Changing a minibinder against restriction endonuclease subunit S

The target is restriction endonuclease subunit S from Bacillales, possibly a single domain of it.

Target sequence: MSTVKVGDLLSRVKDVVIIEDDVSYKRVTIKTKGQGVFLRDIEVGKNIGTKRQFLIKENQFLLSKIDARYGAFGIVPRELDGAIITGNFWTYDVDETEVDINWFTNFVTTERFINICEKTSSGTTNRKYLDEDQFLNFELELPEMEEQLKVVEKLRKIQSMFEEIERQKSIITALKKVILNESFNIG

Starting binder: MRFRFISVPPGSSPDEDVYVLDDLFYDDDGELLPRGQELLRRYLETGEASYEDRNFRHFVREEEE

Predicted complex (target, then binder):
């Protein structure tokens, strides 16, 4: 375990794009409670009012500054590489020499991480938004890479067990349908 | 009183997992756009406000602190 700042792991990216009327762009939305980043829509540039926006890339950490305290953040998936965001969203490169991307993806889903965003939001009643300096200067305990990878492997094993259970459930469901069809001439 | 804009797919409950589409309601400085102002005004007047577009239903929700 070592003490690091969030800003030791995350570097803000502002990759400006000027929206062209005849080009189509992916836009994003974010689920709260750390549940991740999703496609909002694909829109042609002539229908996009704000022409100066920012490009995002796969594996960047993306957040809504307005709603980060509610867990509105996640890692940009491959499908959303090259999507656009407005200035209400911030995106960061993750320093993968210090933190495993799969470990980090799981870490940002925790109540602990949401609490960091809550603690580093500031302002008045209707303007309590993430304060970037407080966020990036927040200190946390980071396990060594070896320990990070052990956690990732445990989580992978649990996911494999879940997938096997779902496969067995599907087989049982199919068998029931066969028995019903043979027994009752349904269909 | 603090207010939040939340969004859900059509047919989904706002009591479940919710999305944020902050650029519909806020400018880059975090100030309310006319759409956000209108939806909030409706909420303050009637105690509820929502509308639906092609992809989402949008709501105002009160929050503490």
């Amino acid at each position: 375990m070592s003490t690091v700042k969030v800003g030791d792991l995350l570097s803000r990216v502002k990759d400006v794009v000027i929206i062209e009327d005849d080009v189509s762009y992916k836009r994003v939305t974010i689920k709260t409670k750390g549940q991740g980043v999703f496609l909002r829509d694909i829109e042609v540039g002539k229908n996009i009012g704000t022409k100066r926006q920012f490009l995002i890339k796969e594996n960047q950490f993306l957040l809504s500054k307005i709603d980060a305290r509610y867990g509105a953040f996640g890692i940009v998936p491959r499908e959303l590489d090259g999507a656009i965001i407005t200035g209400n969203f911030w995106t960061y490169d993750v320093d993968e020499t210090e933190v495993d991307i799969n470990w980090f993806t799981n870490f940002v889903t925790t109540e602990r991480f949401i609490n960091i965003c809550e603690k580093t939001s500031s302002g008045t009643t209707n303007r309590k938004y993430l304060d970037e300096d407080q966020f990036l200067n927040f200190e946390l305990e980071l396990p060594e890479m070896e320990e990070q990878l052990k956690v990732v492997e445990k989580l992978r094993k649990i996911q494999s067990m879940f997938e096997e259970i779902e496969r067995q459930k599907s087989i049982i469901t199919a068998l029931k349908k066969v028995i019903l069809n043979e027994s009752f001439n349904i269909g | 009183m603090r207010f939040r804009f939340i969004s859900v797919p059509p047919g989904s409950s706002p009591d479940e997992d919710v999305y944020v589409l902050d650029d519909l309601f806020y400018d880059d400085d975090g100030e309310l756009l006319p759409r956000g102002q209108e939806l909030l005004r409706r909420y303050l007047e009637t105690g509820e406000a929502s509308y639906e577009d092609r992809n989402f239903r949008h709501f105002v929700r009160e929050e503490e602190e």

All structures and binding outcomes here came from computer prediction, not from lab measurements.

1. The first candidate was E31L, at a binder loop glutamate that formed a salt bridge with the target's R127. So here's the deal: it was predicted to bind worse than the starting design. Leucine only grazed R127, and losing the charge pairing was the likely cost.

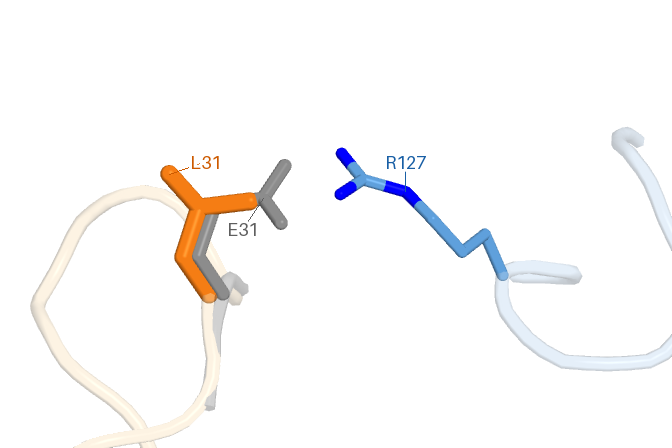
E31L beside target R127, with the old side chain gray, the new one orange and target residues blue. Only one of the repeated predictions is pictured each time, with dashes for its possible hydrogen bonds; the text counts only contacts that most of the models share.

2. P10I replaced a loop proline that had no consistent contact with the target. Summary: a predicted improvement, making it the current lead. Isoleucine made no consistent contact either, so any effect was presumably indirect. Elsewhere, binder V20 picked up packing against target F89, and binder D22 moved away from the target's negative D67 to pair with R40.

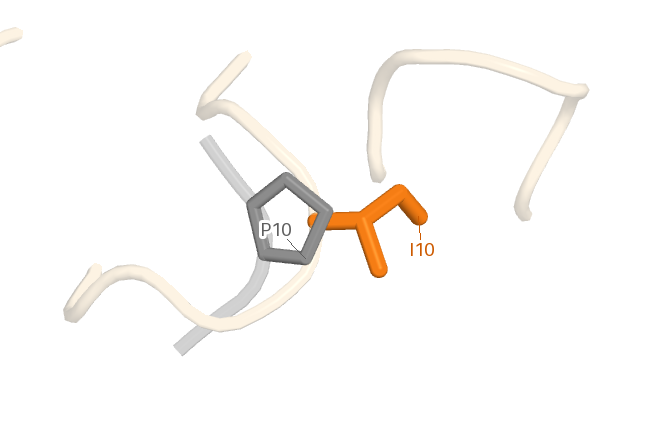
P10I, with no target residue near enough to draw.

3. L21V shortened a loop leucine that rested against target T29 and R40. Modelled binding improved greatly, and this became the current lead, with P10I retained. Valine kept only the R40 contact, while binder R4 gained a salt bridge to target D67 and binder V18 another backbone hydrogen bond to target T32. The smaller side chain may have let the loop settle better.

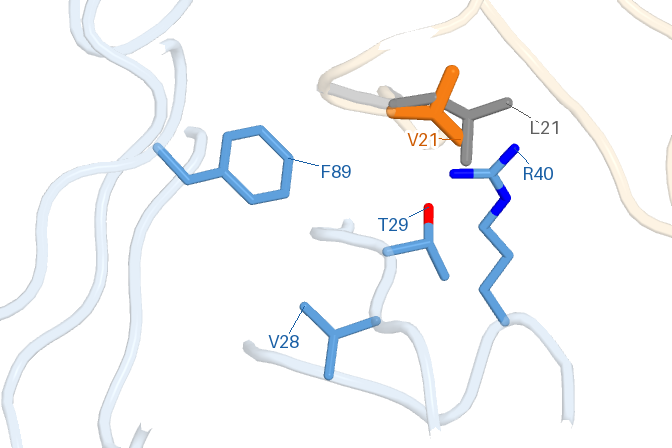
L21V with target V28, T29, R40 and F89.

4. V20I enlarged a loop valine that sat against target D67 and F89 and hydrogen-bonded through its backbone to T29 and I30. This binder came out as a weaker predicted hit than the current lead. Isoleucine kept those contacts and reached target T32, but binder V18 lost a hydrogen bond to T32 and binder Y19 lost its packing on target I30. The extra carbon probably crowded the site.

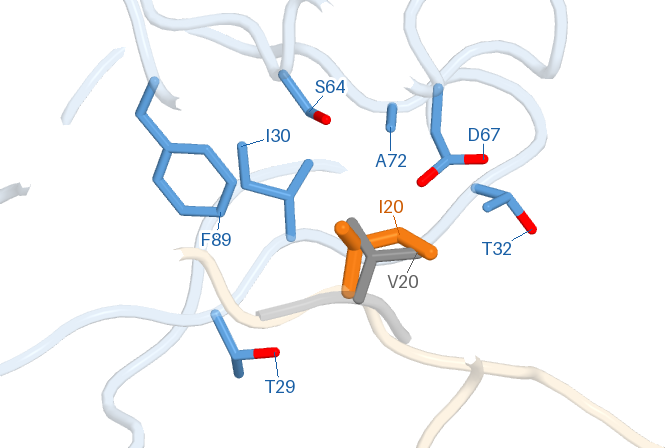
V20I with target T29, I30, T32, S64, D67, A72 and F89.

5. F56Y added a hydroxyl to a ring on the binder's third strand that lay against target T29 and R40. The model had this one binding worse. Tyrosine held on to R40 but not T29, and neighboring binder N55 lost its hydrogen bond to the R40 backbone. Making room for the hydroxyl may have displaced the ring.

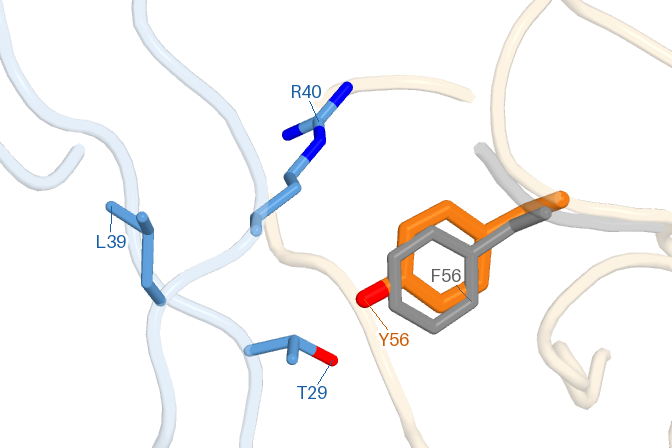
F56Y with target T29, L39 and R40.

6. D27A trimmed a loop aspartate whose backbone hydrogen-bonded to target N88. In short, a predicted setback. Alanine hardly reached N88, and binder D22 lost its salt bridge to target R40. Since the original bond came from the backbone, the aspartate side chain may have been helping to shape the loop.

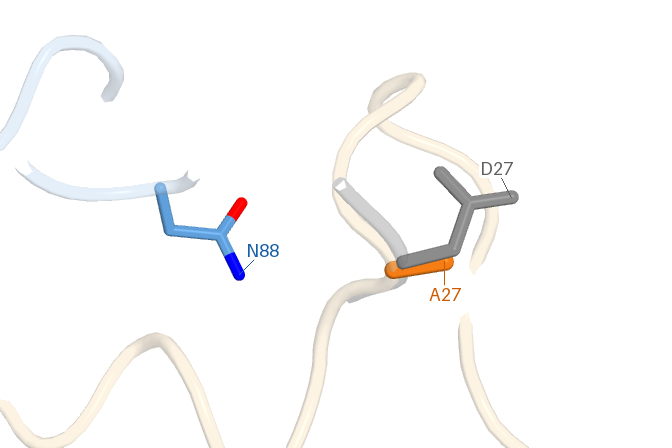
D27A with target N88.

7. D28M changed the next loop aspartate, which leaned on target G87, hydrogen-bonded to that residue's backbone, and used its own backbone to bond to target K65. Predicted binding fell sharply relative to the current lead. Methionine preserved the packing and the K65 bond but lost the hydrogen bond to G87, a job that probably needed a short polar side chain.

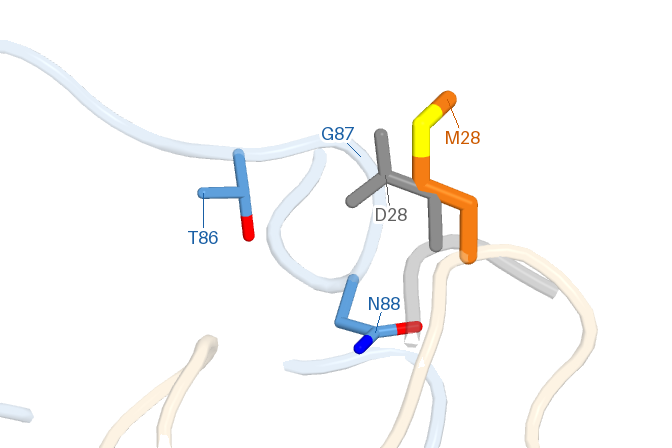
D28M with target T86, G87 and N88.

8. R4L replaced an arginine on the binder's first strand that formed a salt bridge with target D67 and lay against Y70. The result was a much weaker hit in the prediction. Leucine touched both residues but could not offset the charge on D67. Putting a greasy group against that carboxylate was the likely problem.

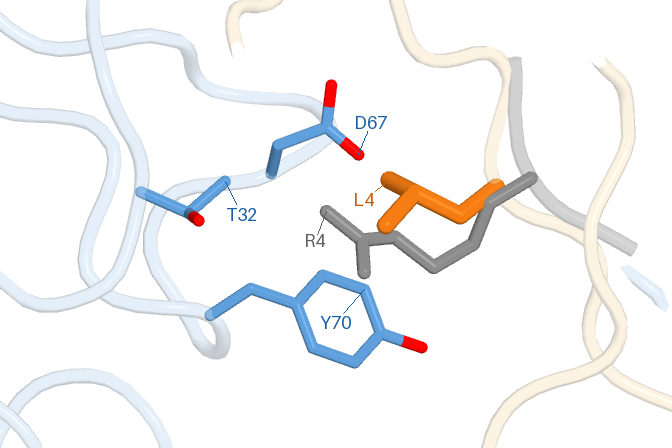
R4L with target T32, D67 and Y70.

9. D17Y swapped out a loop aspartate that packed and paired charges with target K31. Here's how that went: it was expected to bind about the same, so the current lead stayed. Tyrosine lay against target K31, K33 and Q35, and the broader contact plausibly made up for the missing salt bridge.

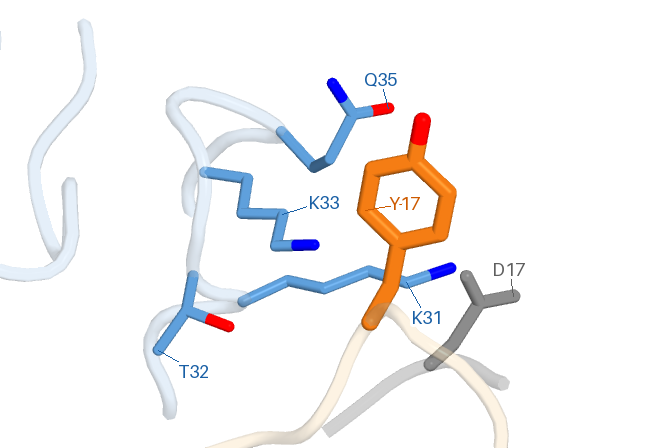
D17Y with target K31, T32, K33 and Q35.

10. V20L revisited the binder valine that nestled against target D67 and F89. The computed verdict was a large setback. Leucine kept the backbone bonds but traded target F89 for T32, while binder V18 lost a bond to T32 and binder Y19 came off target I30 and F38. As with isoleucine, added bulk seemed to disturb the neighbors, and leucine's different branching may have fitted less well still.

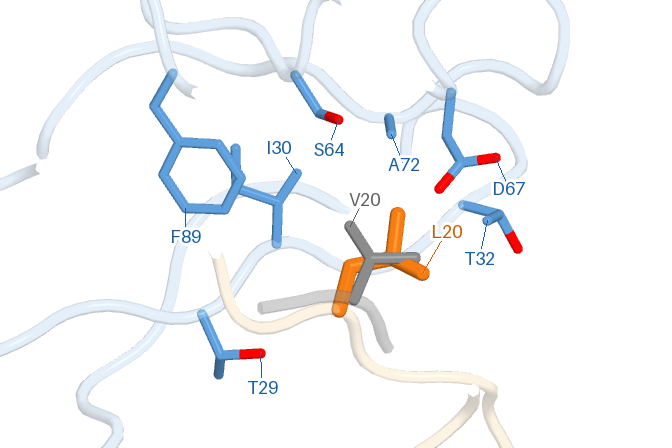
V20L with target T29, I30, T32, S64, D67, A72 and F89.

11. D28Y put a ring in place of the aspartate that hydrogen-bonded to the target's G87 backbone. Modelled binding deteriorated versus the current lead. Tyrosine packed against target T50, T86 and G87 and hydrogen-bonded to T50, but like methionine it lacked the bond to G87. The new contacts may explain why it suffered less than methionine.

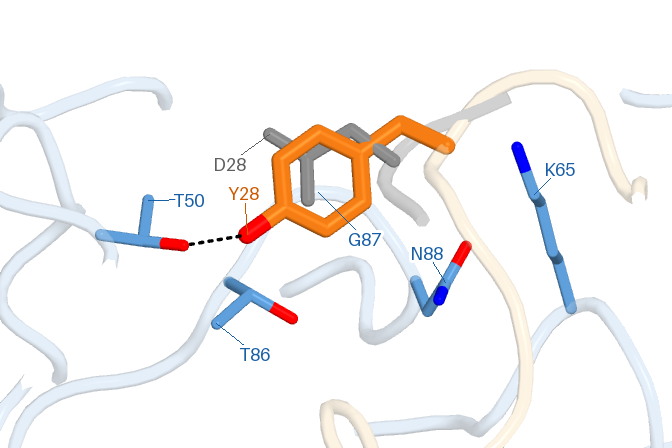
D28Y with target T50, K65, T86, G87 and N88.

12. D23W replaced a loop aspartate that formed salt bridges with target R27 and R40. This binder was a far weaker predicted hit than the current lead. The model could not place it reliably, so its contacts were unknown. Losing the negative charge between the arginines, adding so much bulk, or both could have been responsible.

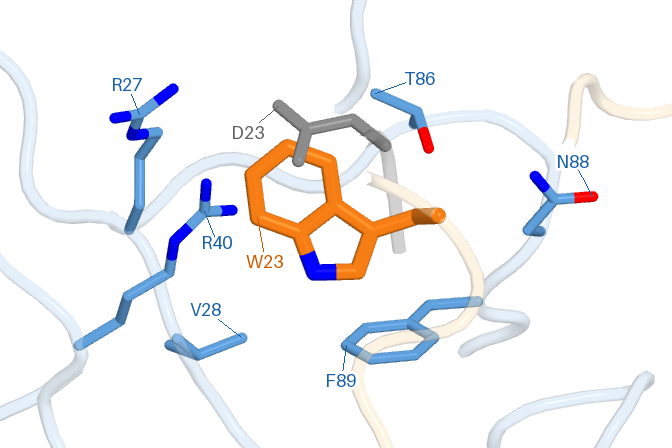
D23W laid onto the earlier design's pose, with target R27, V28, R40, T86, N88 and F89.

13. D22E lengthened a loop aspartate that paired with target R40, hydrogen-bonded to T86 and N88, and packed against T86 and F89. The upshot was about the same predicted binding, and the change was not kept. Glutamate gave up R40, bonded to target S64, and lay against I66 and F89, near the like-charged D67. Apparently an acid here could sit in either arrangement.

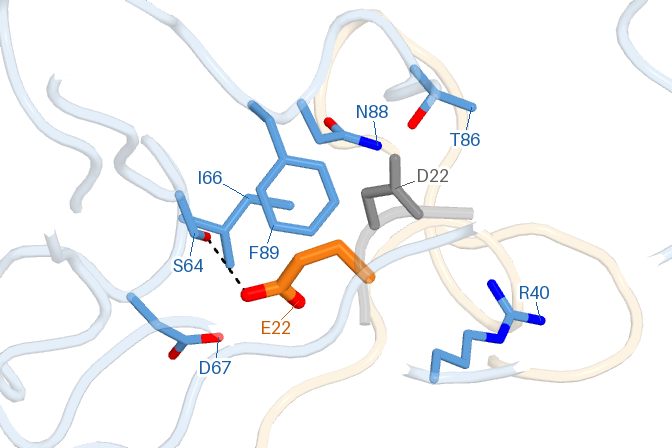
D22E with target R40, S64, I66, D67, T86, N88 and F89.

14. E65Y changed the binder's C-terminal glutamate, which rested on target T125. Overall, a setback in the model. Tyrosine rested on T125 too, so the local contacts did not explain it. Farther off, binder V20 left target F89 and binder D22 left target R40, though similar shifts had done no net harm with D22E.

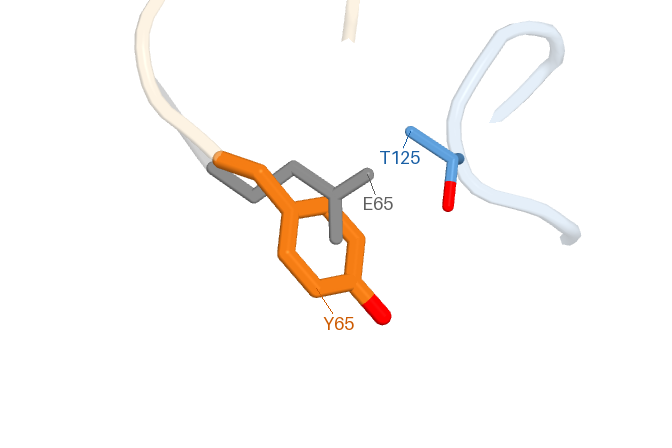
E65Y with target T125.

15. D27Y returned to the aspartate whose backbone bonded to target N88. Computed binding dropped below the current lead's. Tyrosine made only glancing contact with N88, and binder R4 lost its salt bridge to target D67. Both a small and a large replacement had now lost the N88 bond, which suggested that aspartate supported the loop's shape.

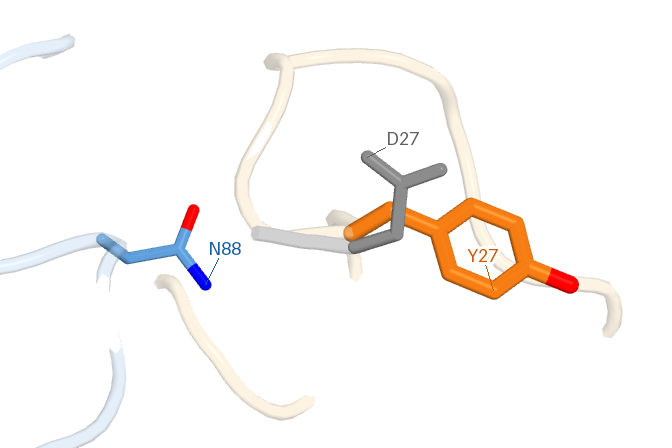
D27Y with target N88.

16. V20N put a polar side chain where valine met target D67 and F89. It was a much weaker hit than the current lead, as modelled. Asparagine hydrogen-bonded to target S64 and D67 and touched A72, but lost F89. Binder V18 and Y19 again lost contacts, as they had with isoleucine and leucine. The site seemed to need valine's compact, nonpolar shape more than extra hydrogen bonds.

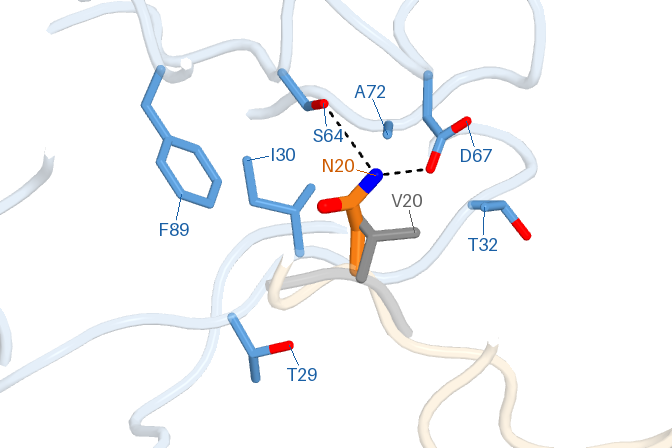
V20N with target T29, I30, T32, S64, D67, A72 and F89.

17. D23Y substituted tyrosine for the aspartate bridging target R27 and R40. Here's the deal with this variant: it was predicted to bind far worse. As with tryptophan, no trustworthy placement emerged. Both results pointed toward a small acid here, although neither separated charge from size.

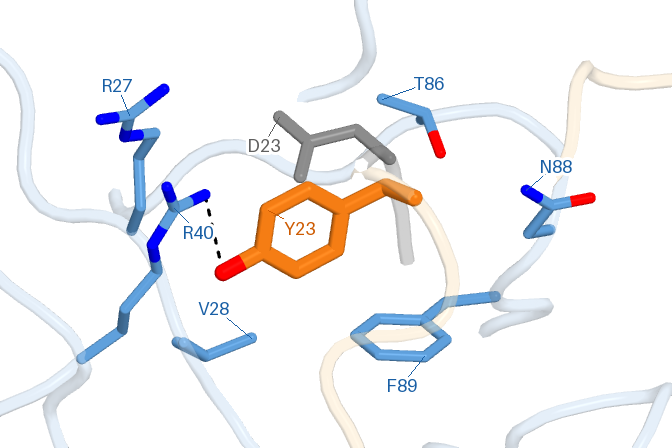
D23Y laid onto the earlier design's pose, with target R27, V28, R40, T86, N88 and F89.

The best design overall was candidate 3, carrying P10I and L21V. It was predicted to bind far better than the start, with a confidently modelled interface.

Final binder: MRFRFISVPIGSSPDEDVYVVDDLFYDDDGELLPRGQELLRRYLETGEASYEDRNFRHFVREEEE

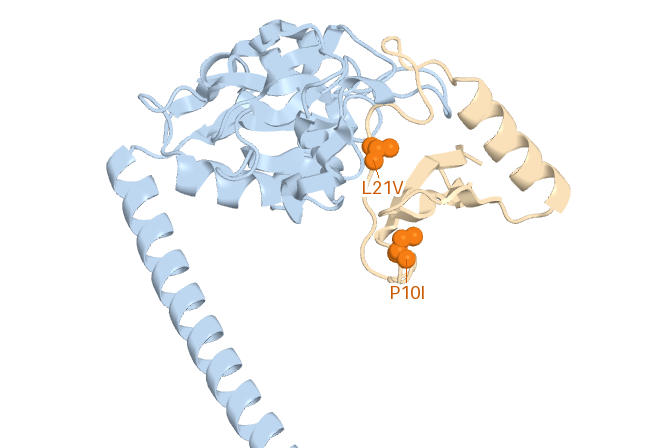
The whole final complex, with the target pale blue, the binder pale orange and the changed side chains as orange spheres.

So what does this target want? The predictions favor a binder loop, roughly positions 17 to 31, that lays its backbone against target T29, I30 and T32 and continues past N88, K65, R127 and Y129. Side chains at binder 20 and 21 should be compact and nonpolar: valine beat every alternative tried at 20, and leucine at 21. Phenylalanine was preferred to tyrosine at binder 56, against target T29 and R40.

They also favor matched charges: aspartate at binder 23 for target R27 and R40, arginine at binder 4 for target D67, and glutamate at binder 31 for target R127. Aspartate did best at binder 28, bonding to the target's G87 backbone, and at binder 27, probably by shaping the loop. Binder 17 tolerated tyrosine and 22 tolerated glutamate. Isoleucine at binder 10 and glutamate at 65 were preferred for less clear reasons.

The main things to avoid, going by the model, are extra bulk or polarity at binder 20 and hydrophobic or aromatic replacements at 4, 23, 27, 28 and 31, even when they add contacts.